Designing a minibinder against a bacterial DUF721 domain-containing protein

The surface covered by this binder lay near the start of the target sequence, from a bacterial DUF721 domain-containing protein. It comprised two helical stretches joined by a proline-containing loop, with leucine, alanine and valine alongside charged and polar side chains.

Target sequence: MRSLRELLERAAPPGVLEAARVLQAWEKVAGEDGLRADAEYRSGRLVLSASTSADAQELALRSESLRRRVNQHLGAEVVRELRVRSGTAR

The binder had 66 residues and met this surface with two helices.

Starting design: SEEELEEMLVNMAKQLLALLEVLEDFALEFAEEDPKVKSIIMKLFKKFMKKFRKIYKSFRELKNNQ

Computed backbone of the complex, before any changes:
């Protein structure tokens, strides 16, 4: 396990591995709350895309709490901004 | 496109992290691991790593040509 983790960490570009870790943490937080949103991450910014404006508004109202919980799963202040929009992430 | 390849790399890295968690759970919860199940998961991880490196090579070539 240690050697496999080191293999992944050496093979993956730092930005790709960070994004993967953030999106994994988001999936855990979203699962805990039963939330559904497409997510993308880049350079400290996590963007959530909800299918309806009502879902987007709910996510936006909870955004600071969600950001803190994602960072709690990561063990560090990785996500500095959480943004919410309506539509598919792209 | 460059964005599509990057998204593929991120999704594959997520899958590799998930496989690592399963392997770590086996080591933590089962003192005597089932060698067959562990071997299958390790083979799957290595297969995904090979594909990941191939896609990363393509992504790097696209960035270098821009």
């Amino acid at each position: 396990m240690r050697s496999l983790r080191e293999l992944l960490e050496r093979a993956a570009p730092p930005g790709v591995l960070e994004a993967a870790r953030v999106l994994q943490a988001w999936e855990k937080v979203a699962g805990e709350d039963g939330l559904r949103a497409d997510a993308e991450y880049r350079s400290g910014r996590l963007v959530l895309s909800a299918s309806t404006s009502a879902d987007a508004q709910e996510l936006a109202l909870r955004s600071e709490s969600l950001r803190r919980r994602v960072n709690q799963h990561l063990g560090a202040e990785v996500v500095r901004e959480l943004r919410v929009r309506s539509g598919t992430a792209r | 496109s460059e964005e599509e390849l990057e998204e593929m790399l991120v999704n594959m890295a997520k899958q590799l992290l998930a496989l690592l968690e399963v392997l770590e759970d086996f080591a933590l919860e089962f003192a005597e691991e089932d060698p067959k199940v562990k071997s299958i998961i390790m083979k799957l991880f290595k297969k995904f790593m090979k594909k990941f490196r191939k896609i990363y090579k393509s992504f790097r070539e696209l960035k270098n040509n821009q």

All structures and outcomes here were computed rather than measured, with each change assessed by how the interface scored in a predicted complex. Every trial began from the best design so far, called the incumbent.

Trial 1. Changing E to F at position 21 and A to M at position 27 made predicted binding much weaker. On the binder's first helix, E21 had formed a hydrogen bond to target Q24 and a salt bridge with target K28, while A27 had no stable contact. The variant could not be placed reliably. Phenylalanine can make neither polar interaction, which may explain the loss, although the methionine could have contributed.

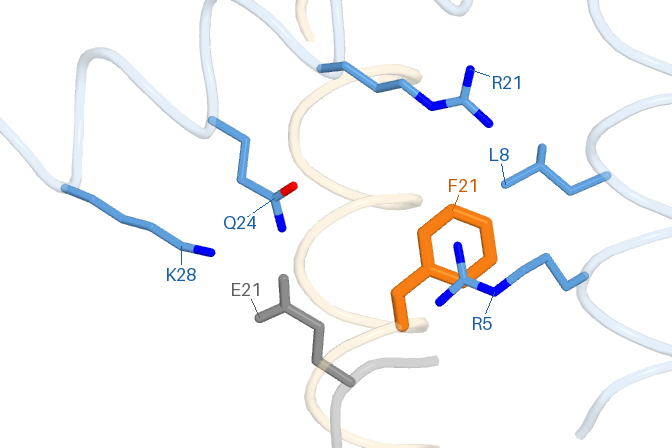
E to F at position 21, overlaid on the earlier design's pose near target Q24 and K28, with the old side chain gray, the new one orange and target residues blue. Throughout, dashed lines are the polar contacts of just the one model drawn; some don't hold up in repeat predictions, and the text doesn't count them.

Trial 2. With E to Y at position 7, the design scored about level with the incumbent. Binder E7, on the first helix, had only grazed target R90, and the tyrosine found no lasting partner. There seemed to be little interaction to lose, and the change was not kept.

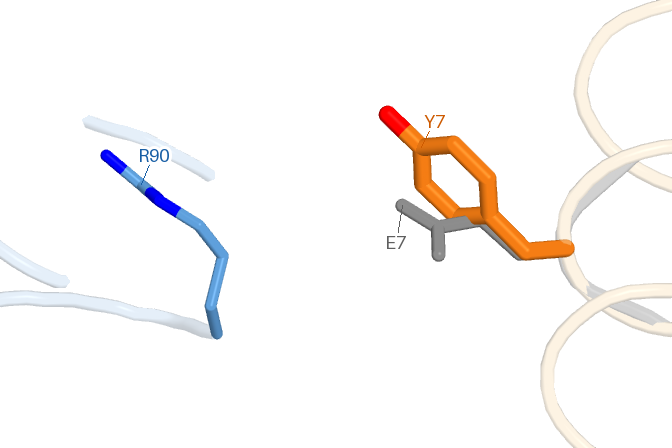
E to Y at position 7, shown with target R90.

Trial 3. The pair L to K at position 16 and E to K at position 24 produced a large predicted loss. From the first helix, binder L16 had rested against target L8, and binder E24 had touched target M1 and paired with R5. No dependable pose emerged. One lysine probably brought charge into a hydrophobic contact and the other faced a positive arginine, but their effects were not separated.

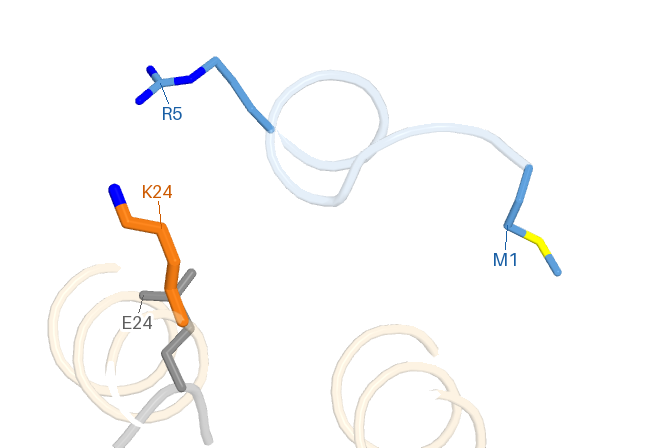
E to K at position 24, shown with target M1 and R5.

Trial 4. Changing Y to F at position 56 left predicted binding essentially unchanged. Both rings lay against P13 in the target loop, suggesting that the hydroxyl added little at this second-helix position. The incumbent kept its tyrosine.

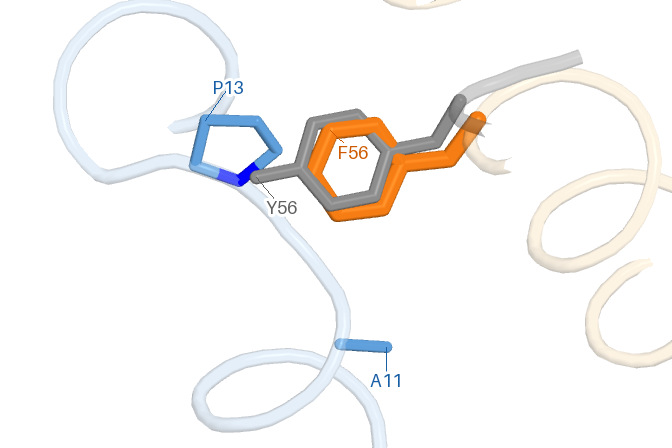
Y to F at position 56, with target A11 and P13.

Trial 5. Together, V to A at position 10 and I to Q at position 40 were computed to be unfavorable. Binder V10 had fitted against target V16 and A19, whereas I40, on the binder's second helix, had no consistent contact. The variant's placement was uncertain. Alanine may have left the hydrophobic patch underfilled, or glutamine may have disturbed the binder's own packing.

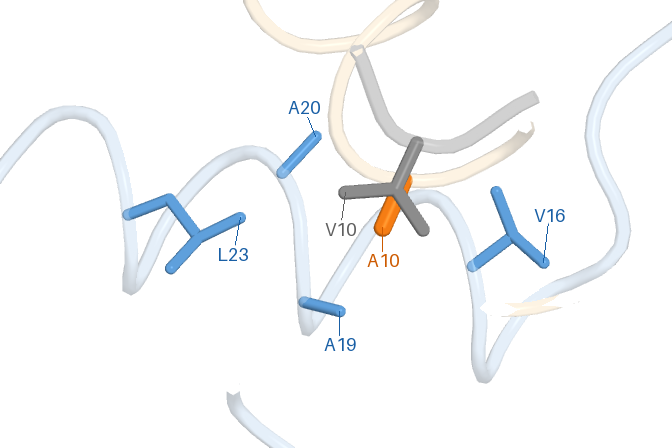
V to A at position 10, with target V16, A19, A20 and L23.

Trial 6. The changes E to M at position 6 and K to L at position 46 gave a predicted gain. Neither original residue had engaged the target steadily. Now M6 on the binder's first helix packed against target V16, and L46 on its second brushed target L4 and L7. Replacing charges with nonpolar side chains plausibly extended the hydrophobic face, though neither change could be credited alone. Both entered the incumbent.

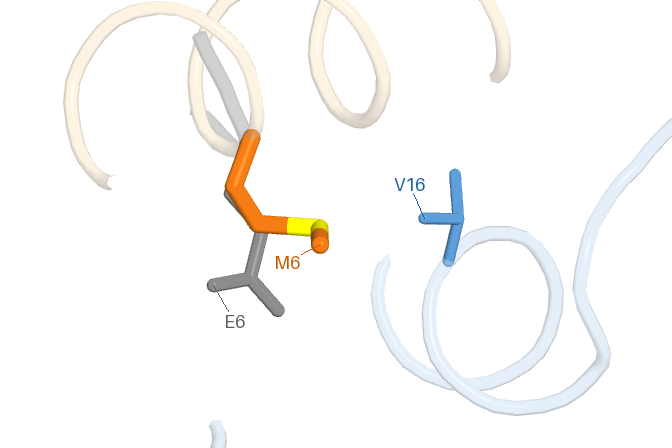
E to M at position 6, beside target V16.

Trial 7. With M to F at position 6 and L to E at position 20, the modelled interface deteriorated. Binder F6 retained the contact with target V16 and also reached G15 and R42. Binder E20 lay against target L4 and R5, as the leucine had. A carboxylate beside target L4 may have been costly despite the nearby arginine, or the ring may have fitted poorly despite its wider reach. Both changes were dropped.

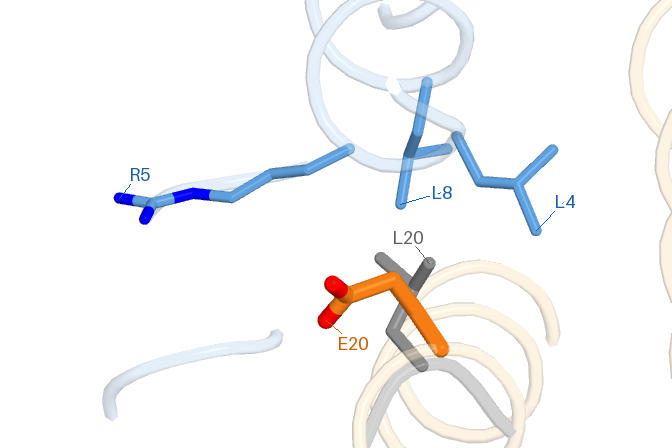
L to E at position 20, with target L4, R5 and L8.

Trial 8. On its own, L to F at position 20 scored far below the incumbent. The binder's leucine had nestled against target L4 and R5, and the variant yielded no trustworthy pose. Since both side chains are hydrophobic, shape was the likely problem: a broad, rigid ring may not fit where a branched leucine did.

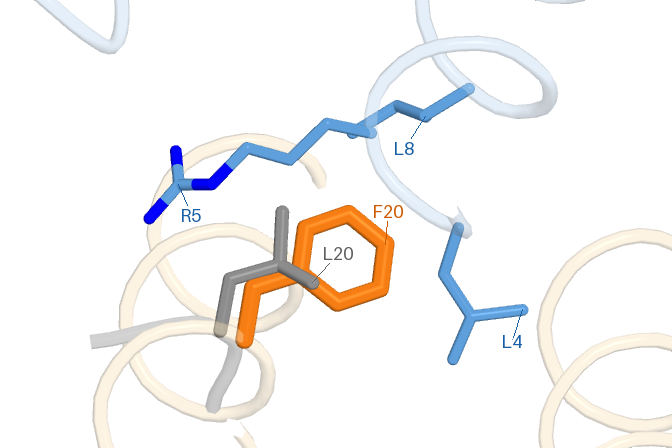
L to F at position 20, with target L4, R5 and L8.

Trial 9. After E to D at position 24, predicted binding was stronger. Both acids formed a salt bridge from the first helix to target R5, so the contacts did not explain the difference. Aspartate is one methylene shorter and might have held the charge with less flexibility. D24 was carried forward.

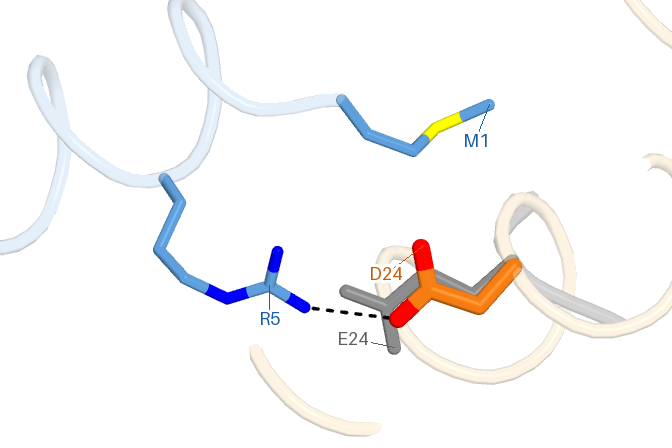
E to D at position 24, with target M1 and R5.

Trial 10. Combining E to D at position 21 with M to L at position 49 was computed to be neutral. Binder D21 kept the hydrogen bond to target Q24 but lost the salt bridge to K28. On the second helix, binder L49 touched target L7 as well as the methionine's partner, L8. Either both differences were minor or they cancelled, and the incumbent stood.

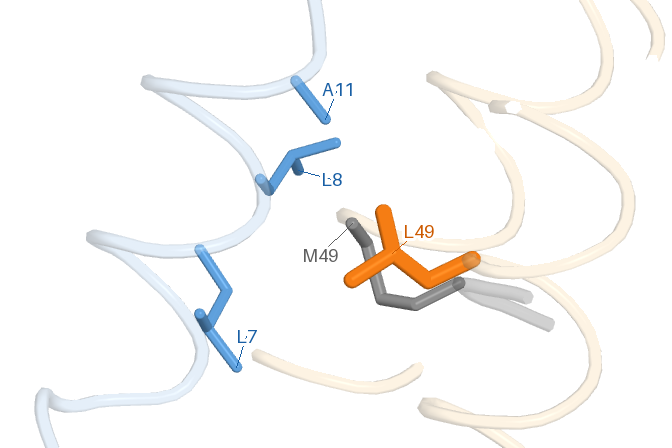
M to L at position 49, with target L7, L8 and A11.

Trial 11. Tried alone, M to F at position 6 weakened predicted binding. Both side chains contacted target V16, leaving no obvious explanation, though flexible methionine may have adapted better to that surface. M6 stayed. The result also meant that the loss in trial 7 could not be blamed simply on binder E20.

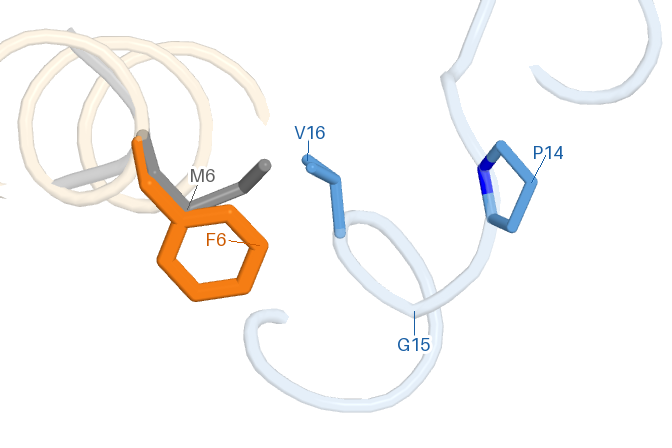
M to F at position 6, with target P14, G15 and V16.

Trial 12. A design with M to E at position 42 and Y to V at position 56 scored above the incumbent. These second-helix positions kept their respective target partners, L4 and P13, but the surrounding contacts shifted. Binder L9 and F59 now reached target P13, while binder F52 left that proline and gained target L8. The smaller valine may have let its neighbors settle around the loop, although the glutamate's share was unknown. Both changes were kept.

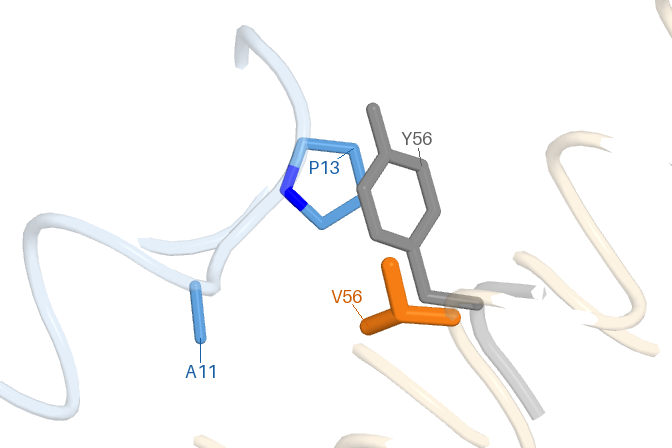
Y to V at position 56, with target A11 and P13.

Trial 13. Changing A to D at position 18 and E to D at position 21 brought no clear predicted gain or loss. Binder A18 had only skimmed target Q24, whereas D18 hydrogen-bonded to it but sat near the like-charged target E27. Binder D21 again held target Q24 and lost K28, and binder K14 and L17 gained contacts with Q24. The added interactions may have been offset by poorer electrostatics. Neither change was adopted.

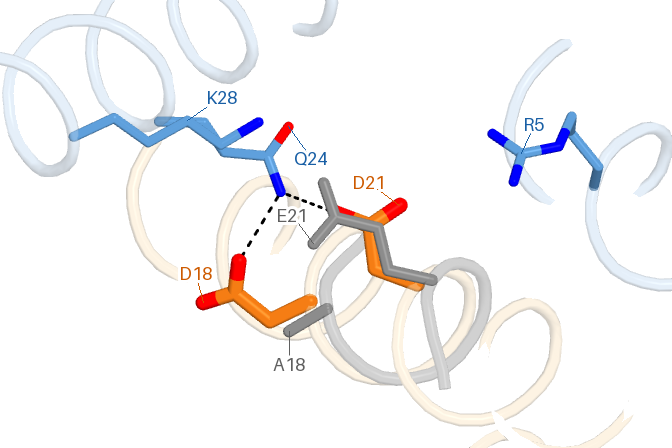
E to D at position 21 and A to D at position 18, with target R5, Q24 and K28.

Trial 14. The combination of V to A at position 10 and L to A at position 20 was a predicted loss. Binder V10's packing against target V16 and A19 dwindled to glancing contacts. Binder A20 lost target L4 and scarcely reached R5, and binder L17 lost target R21. Elsewhere, binder E3 gained a salt bridge with target R42, and binder E7 met the like-charged target E40. The alanines were probably too small to maintain the first helix's packing, though neither was tested alone.

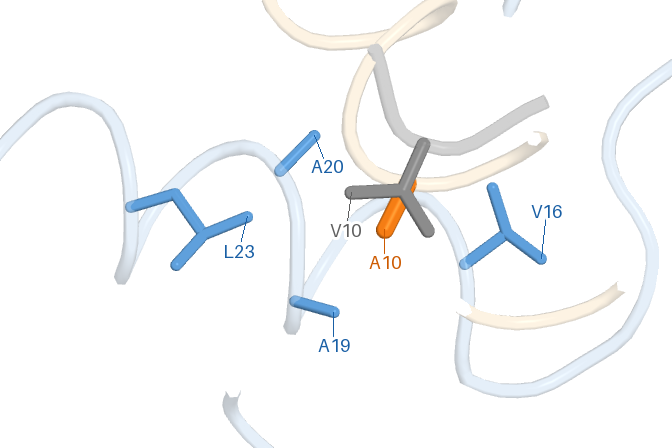
V to A at position 10, with target V16, A19, A20 and L23.

Trial 15. With E to Q at position 7 and K to L at position 63, predicted binding stayed about the same. Neither position, one on each binder helix, had a persistent target contact before or after, which probably explains why removing their charges mattered little. The incumbent was retained.

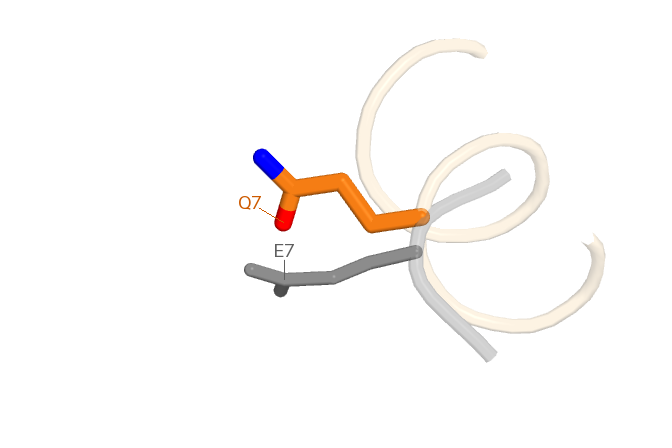
E to Q at position 7, with no target residue near enough to draw.

Trial 16. Changing L to M at both positions 9 and 16 left the design roughly tied with the incumbent. Binder M9 preserved the contacts with target P13 and V16, and binder M16 the one with target L8. These first-helix sites apparently accepted another nonpolar side chain of similar size, but the leucines stayed.

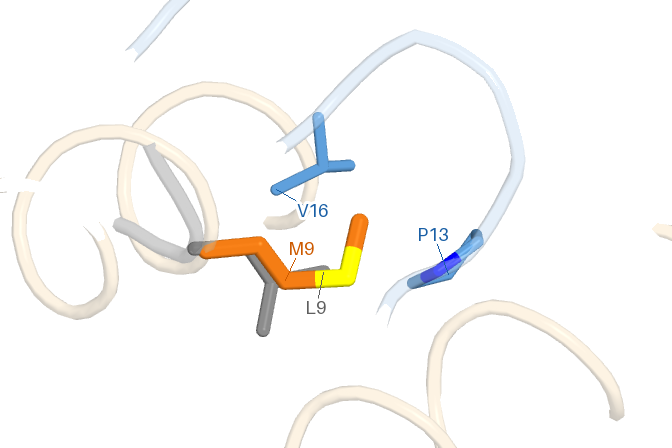
L to M at position 9, with target P13 and V16.

Trial 17. The computed effect of L to A at position 28 with M to L at position 49 was negligible. Binder position 28 had no regular target partner in either form. Binder L49 again added target L7 to the contact with L8, suggesting, alongside trial 10, that leucine and methionine served about equally well. Neither change was carried forward.

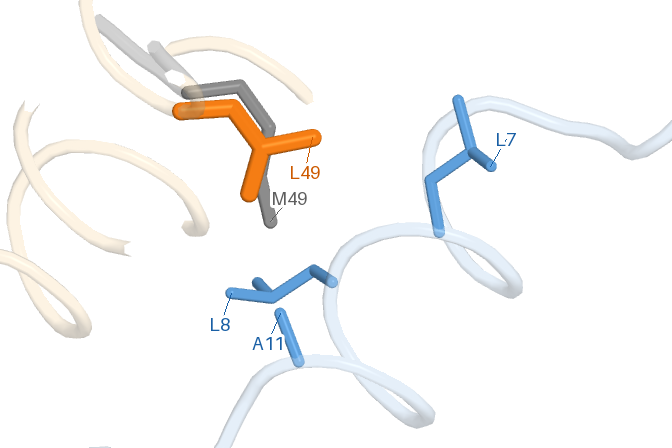
M to L at position 49, shown with target L7, L8 and A11.

Trial 18. A variant with D to N at position 24 and R to Y at position 60 scored about the same as the incumbent. Binder N24 lost the salt bridge to target R5. On the second helix, binder R60 had lightly touched target A11, whereas Y60 leaned on target P13. New packing may have compensated for the missing charge pair, or both effects may have been small. The incumbent remained.

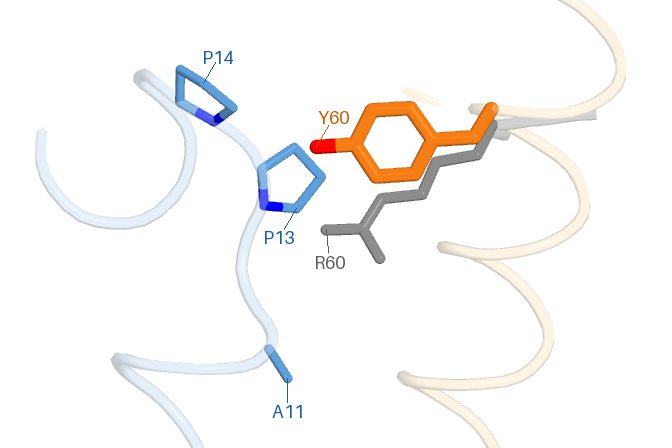
R to Y at position 60, with target A11, P13 and P14.

The best design overall came from trial 12. It carried E to M at position 6, E to D at position 24, M to E at position 42, K to L at position 46 and Y to V at position 56. Its predicted binding was much stronger than the starting design's, and its interface was modelled with confidence.

Final design: SEEELMEMLVNMAKQLLALLEVLDDFALEFAEEDPKVKSIIEKLFLKFMKKFRKIVKSFRELKNNQ

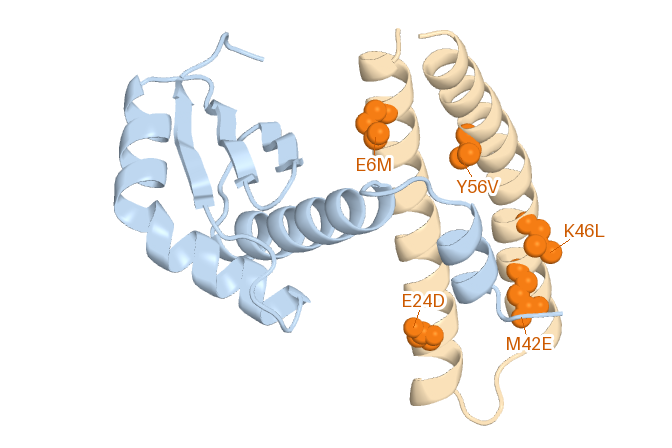
The final complex, with the target pale blue, the binder pale orange and side chains that differ from the start as orange spheres.

For this target, the predictions favored a hydrophobic face built from well-fitting side chains. On the binder's first helix, M6, L9 and V10 covered the area around target V16, while binder L16, L17 and L20 covered target L4, L8 and A20. On the second helix, binder F45, L46, M49 and F52 met the target from L4 to A12, and binder V56 and F59 met target P13. Valine at position 56 was favored together with glutamate at 42, which touched target L4. Methionine at 9 and 16 and leucine at 49 appeared tolerable.

The favored polar arrangement paired binder K14 with target E27, binder E21 with target Q24 and K28, and binder D24 with target R5. Aspartate scored above glutamate at position 24, but K14 was never varied, and the other two salt bridges were each lost in paired changes without a net predicted cost.

The predictions argued most directly against phenylalanine at binder positions 6 and 20. With less certainty, because the changes came in pairs, they also disfavored alanine at 10 and 20, lysine at 16 and 24, and phenylalanine at 21.